The target is the 30S ribosomal protein S17 of a Thermoproteota archaeon. Its binding site combines helices bearing hydrophobic and aromatic side chains with a neighbouring loop and an arginine-containing strand.

Target sequence: MSSAERPKYEVKVIRLERAVRTRKEVKEKVKEMLGSSVVRKFSKDAVDCPVLGKRVSFVECYVCPNFIRRFKGVVHCRGEPISSSEE

The starting design was a helical minibinder of 65 residues: SREREFLRELEAIIAEGKREGSAKKFQKKLEKLFAKYIDVIAEKFFMENPDVLRRVKDTMRRLMQ

Predicted starting complex, target first:
């Protein structure tokens, strides 16, 4: 399956009661790509990111270079170190 | 493949939008399609298929006139 790159991590998506904090520039990027309703639909989804060691919004995870796919409520993640060039 | 299915459905939505002329209806269908195929339309997919977002934006711009 050509789209089935092998992930280092499979991380369950967690649905929360409140929207998860997402940086404004990330929201705008995804909003421009996919539309505001897509950002809202996934705004309460989070993942416990094994690379950063903290919970992040799914929207932030979606734009991460490690994001491979989301399938049946699980994010497939490359697990490569994040260089923190986002200062 | 799911990528091919996404592209086929997208083409149908674009064609329907041009015939119907409703920006609101086009945007609603487009966003439902994106949500349906969230598992295949990662940023990498759009980088490998640069015409996809361009065609969508051109169609929306046309409908907003």
């Amino acid at each position: 399956m050509s789209s089935a790159e092998r992930p280092k991590y499979e991380v369950k998506v967690i649905r929360l009661e409140r929207a998860v904090r997402t940086r404004k520039e990330v929201k705008e990027k995804v909003k421009e790509m996919l539309g505001s309703s897509v950002v809202r639909k996934f705004s309460k989804d989070a993942v416990d990111c094994p690379v950063l060691g903290k919970r992040v919004s799914f929207v932030e995870c979606y734009v991460c270079p490690n994001f491979i796919r989301r399938f049946k409520g699980v994010v497939h993640c490359r697990g490569e170190p994040i260089s923190s060039s986002e200062e | 493949s799911r990528e091919r299915e996404f592209l086929r459905e997208l083409e149908a939505i674009i064609a329907e939008g041009k015939r119907e002329g409703s920006a609101k209806k086009f945007q609603k269908k487009l966003e439902k399609l994106f949500a349906k195929y969230i598992d295949v339309i990662a940023e990498k997919f759009f980088m490998e298929n640069p015409d996809v977002l361009r065609r969508v934006k051109d169609t929306m711009r046309r409908l907003m006139q």

Each trial made one replacement in the working design, the best variant up to that point, and was judged against it. All structures and binding outcomes here were computed, and none was measured.

The first trial, Glu31Lys, changed a residue in the binder's second helix that lay against target Gly35 and Ser37 and hydrogen-bonded to the serine's backbone and side chain. The predicted effect was negative. The model could not place this variant reliably, perhaps because lysine cannot accept hydrogen bonds as glutamate does.

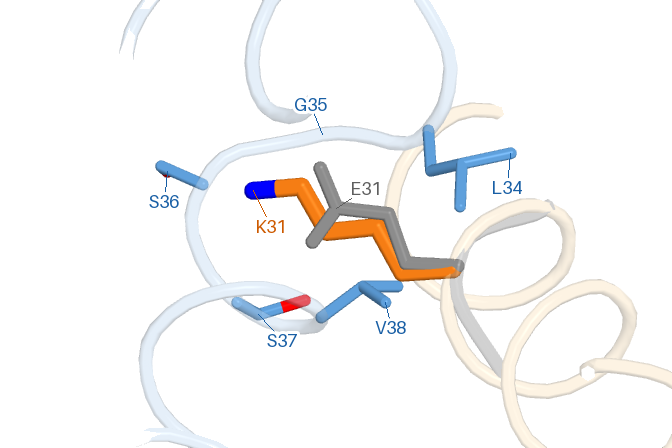
Glu31Lys is overlaid on the earlier design's pose, with the old side chain gray, the new one orange and target Leu34 through Val38 blue. The close-ups each come from a single predicted structure, whose polar contacts are dashed; the text counts only contacts that most of the models share.

Leu53Val shortened a side chain in the fourth helix that touched target Met33. It was predicted to be neutral and was not kept. No dependable pose emerged, so contacts could not explain the result.

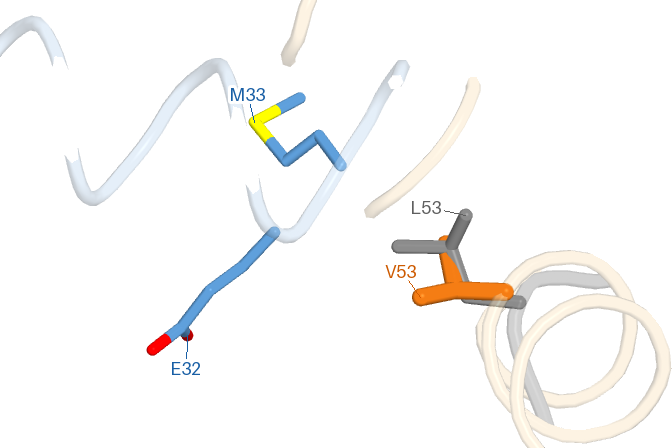
Leu53Val is shown with target Glu32 and Met33.

Ile38Met altered a second-helix residue nestled among target Phe42, Phe58 and Tyr62. By the model, this variant was less likely to bind. Its placement was uncertain, but flexible methionine may have matched the aromatic cluster less well than compact, branched isoleucine.

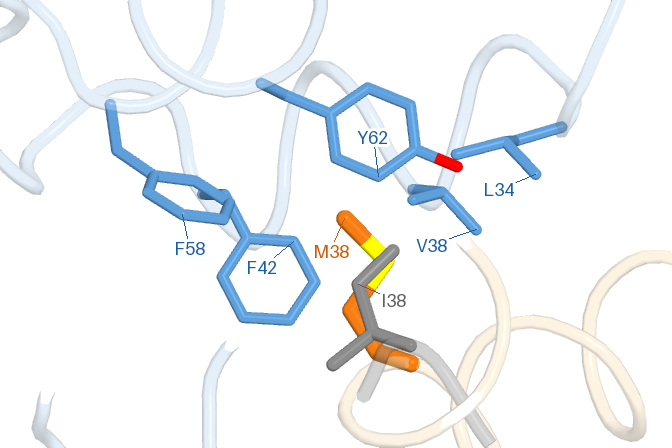
Ile38Met appears near target Phe42, Phe58 and Tyr62.

Phe34Gly removed a second-helix ring that rested on target Leu34. The prediction hardly changed, and the working design stayed as it was. Glycine only grazed target Leu34 and Val38, while binder Phe46 and Leu53 lost their contacts. Two gains may have compensated: binder Ile41 reached target Leu34, and binder Glu31 hydrogen-bonded to the backbone of target Ser36.

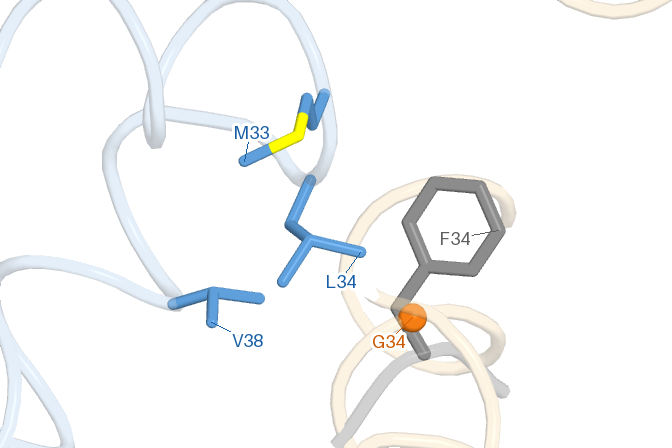
Phe34Gly is shown with target Met33, Leu34 and Val38.

Ile38Tyr put an aromatic ring where isoleucine met target Phe42, Phe58 and Tyr62. The replacement was predicted to be deleterious. It gave no trustworthy pose, suggesting that shape mattered more here than matching one aromatic with another.

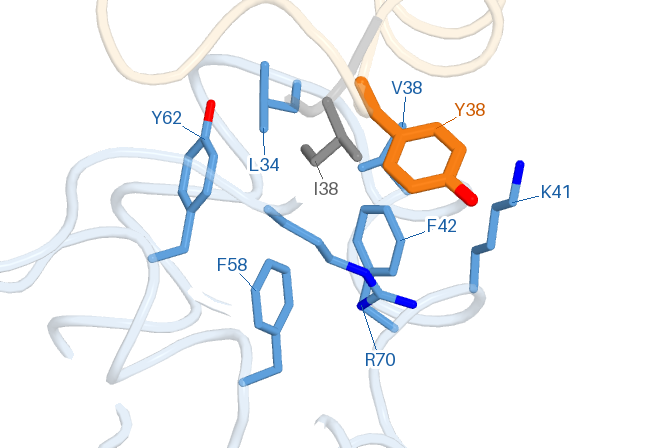
Ile38Tyr is drawn with target residues including Phe42, Phe58, Tyr62 and Arg70.

Ala42Thr enlarged a residue in the loop after the second helix, where alanine touched target Phe67. The predicted effect was positive, and threonine entered the working design. It touched the same phenylalanine and gained no new partner, so the cause was unclear. Its branched side chain may have fitted the ring more closely or steadied the loop.

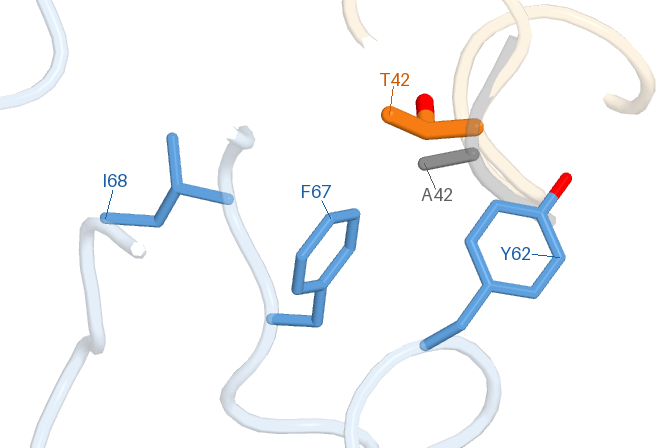
Ala42Thr appears beside target Tyr62, Phe67 and Ile68.

Glu43Pro, at the start of the third helix, replaced a glutamate that formed a salt bridge with target Lys29. By the model, the variant was far more likely to bind, and proline was carried forward alongside Thr42. It settled against target Tyr62 and Phe67, while binder Thr42 reached target Arg69 and binder Ile38 lost contact with Tyr62. Proline packs well on aromatic rings and often suits the start of a helix, advantages that probably outweighed the salt bridge.

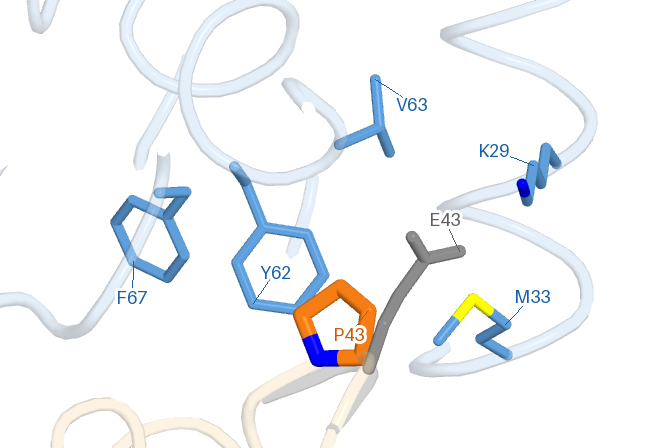
Glu43Pro is shown with target residues including Lys29, Tyr62 and Phe67.

Lys57Met took the charge from a fourth-helix residue that, in this working design, only brushed target Glu32. The predicted effect was strongly negative. Methionine found no lasting partner, and binder Pro43 lost target Phe67, although binder Ile38 regained target Tyr62. Even a loose attraction between opposite charges may have helped to orient the binder.

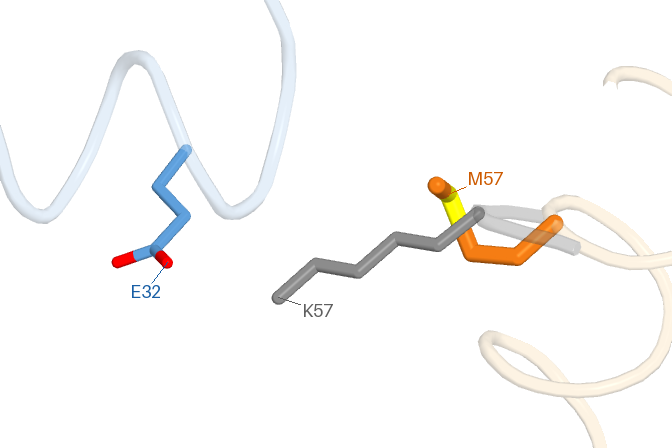
Lys57Met is drawn with target Glu32.

Glu31Tyr replaced the glutamate that now touched target Gly35, Ser37 and Val38, with hydrogen bonds to the Ser36 and Ser37 backbones and the Ser37 side chain. This was predicted to be highly deleterious. Tyrosine lay against target Leu34 and Gly35 but made none of those bonds, and binder Pro43 parted from target Phe67. As with lysine, the likely problem was the missing carboxylate.

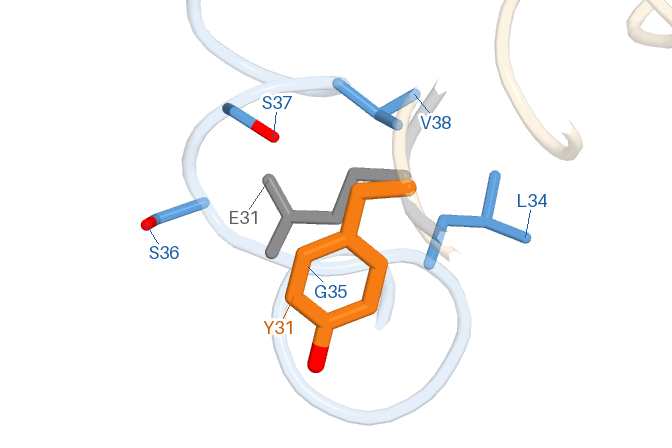
Glu31Tyr appears alongside target Leu34 through Val38.

Ile41Trp changed a loop residue whose backbone hydrogen-bonded to target Tyr62. The model rated the variant much less likely to bind and found no convincing placement for it. A backbone bond does not require a particular side chain, but the bulky indole may have displaced the loop that presented it.

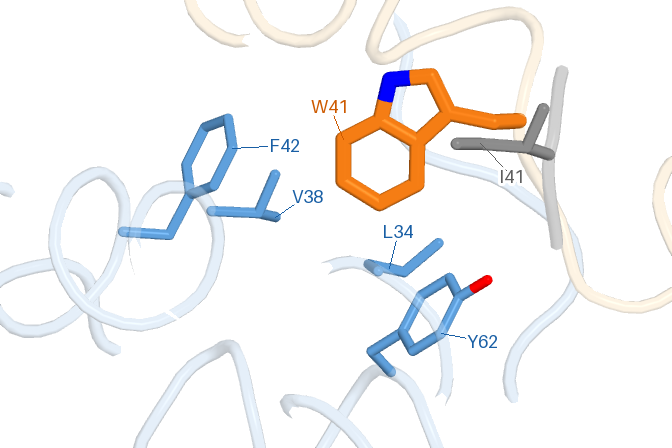
Ile41Trp is shown with target Leu34, Val38, Phe42 and Tyr62.

Asp39Ala trimmed a second-helix residue that leaned on target Phe71. A large negative effect was predicted. Alanine touched target Arg70 instead, and binder Ile38 regained target Tyr62, but binder Thr42 and Pro43 lost target Arg69 and Phe67, respectively. Aspartate may have held this segment in position, possibly helped by its attraction to the arginine-bearing strand.

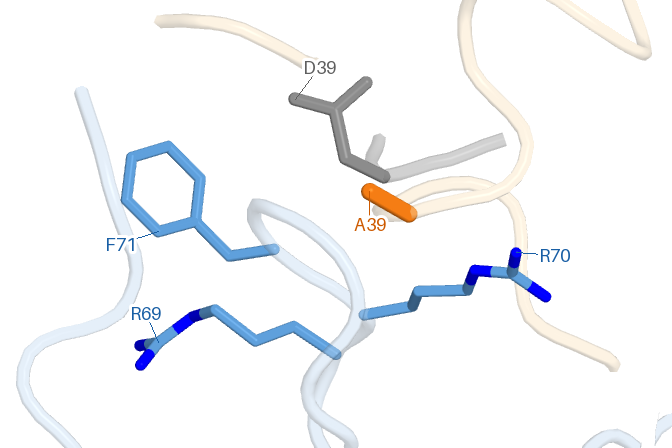
Asp39Ala appears near target Arg69, Arg70 and Phe71.

Ile38Trp placed the largest side chain where isoleucine contacted target Phe42 and Phe58. It was predicted to be strongly deleterious. The complex could not be modelled with confidence, plausibly because the indole did not fit the space that isoleucine occupied.

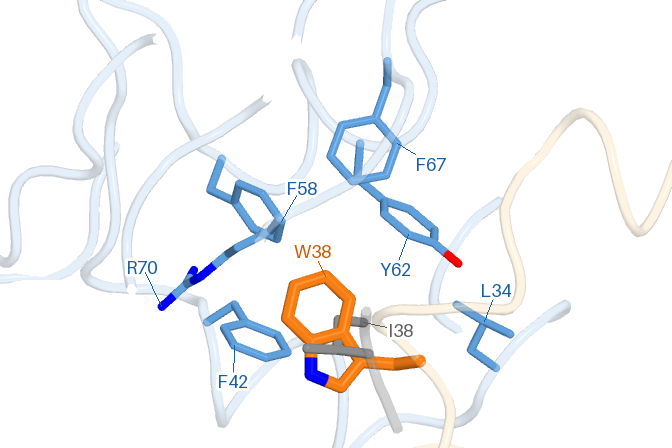
Ile38Trp is drawn with target residues including Phe42, Phe58, Tyr62 and Phe67.

Ile38Leu kept the size of the residue touching target Phe42 and Phe58 but moved its branch point. Binding became far less likely, by the model. Leucine retained both phenylalanines and added target Arg70, while binder Pro43 gained target Met33. However, binder Glu31 lost target Gly35 and its bond to the Ser37 backbone, and binder Thr42 lost target Arg69. A small change of shape apparently disturbed contacts across the site.

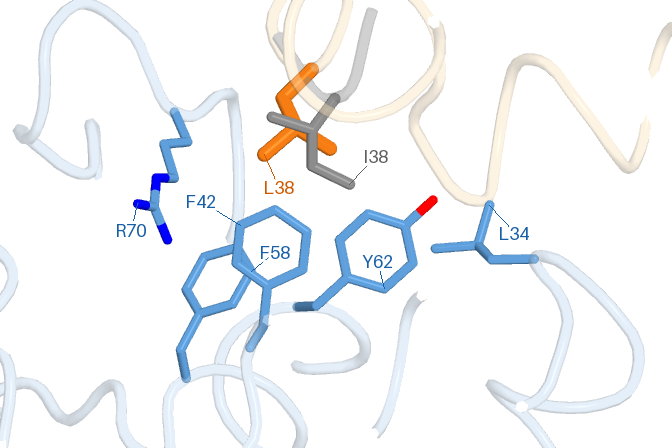
Ile38Leu is shown near target Phe42, Phe58 and Arg70.

Ala23Lys added a charge at a second-helix position with no consistent target contact. The predicted effect was neutral, so alanine stayed. Lysine also found no partner, which probably explained the indifference.

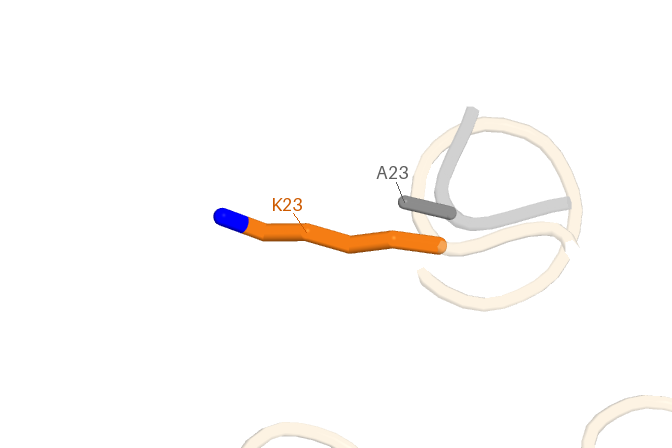
Ala23Lys is shown with no target residue close enough to draw.

Ile38Val preserved the branch point but removed one carbon from the side chain contacting target Phe42 and Phe58. The predicted effect was sharply negative, and the pose was unreliable. Taken with the other replacements here, this suggested that both the length and the branching of isoleucine mattered.

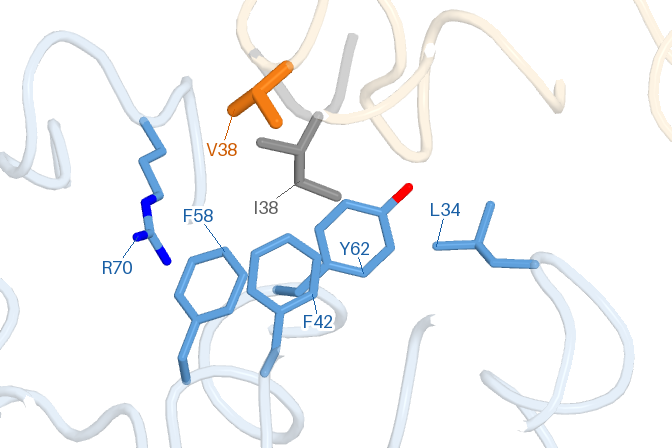
Ile38Val appears near target Phe42, Phe58 and Tyr62.

Leu30Val shortened a second-helix residue that had no persistent contact with the target. It was predicted to be beneficial and was kept. Valine made no such contact either, so any explanation is indirect: it may have adjusted the binder's own packing next to Glu31.

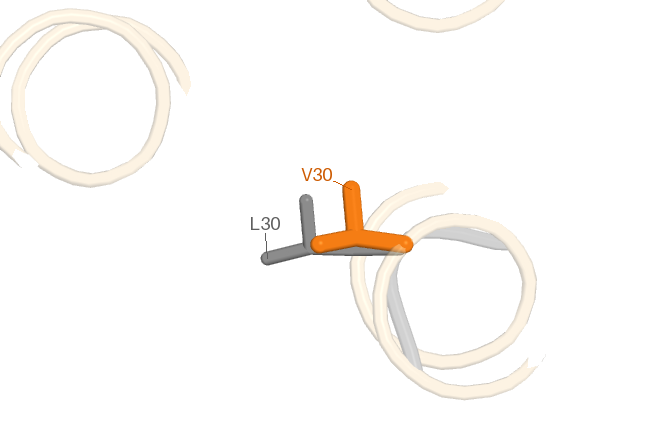
Leu30Val is shown without target residues, as none lies near enough.

The best design overall carried Leu30Val/Ala42Thr/Glu43Pro. It had a confidently predicted interface and was, by the model, far more likely to bind than the start.

Final sequence: SREREFLRELEAIIAEGKREGSAKKFQKKVEKLFAKYIDVITPKFFMENPDVLRRVKDTMRRLMQ

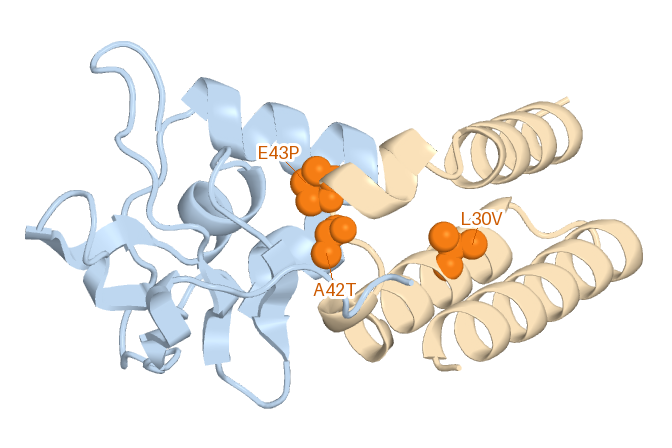
The final complex shows the target in pale blue and the binder in pale orange, with side chains that differ from the start as orange spheres.

Overall, the predictions favored a binder with isoleucine at position 38, fitted against target Phe42 and Phe58. Nearby, they favored threonine at 42 against target Phe67 and Arg69 and, above all, proline at 43 against target Tyr62 and Phe67. Binder Ile41 supplied a backbone hydrogen bond to that tyrosine. Three charged binder residues were also worth keeping: Glu31 for hydrogen bonds to target Ser37, Asp39 beside target Phe71, and Lys57 for a salt bridge with target Glu32.

Binder Phe34, Phe46 and Leu53 covered target Met33 and Leu34, although shrinking position 34 or 53 was predicted to be neutral in the starting design. Away from direct contact, valine was preferred to leucine at 30. The predictions argued against removing the three charges, putting tryptophan at 41, or reshaping position 38, even with a relative as close as leucine or valine.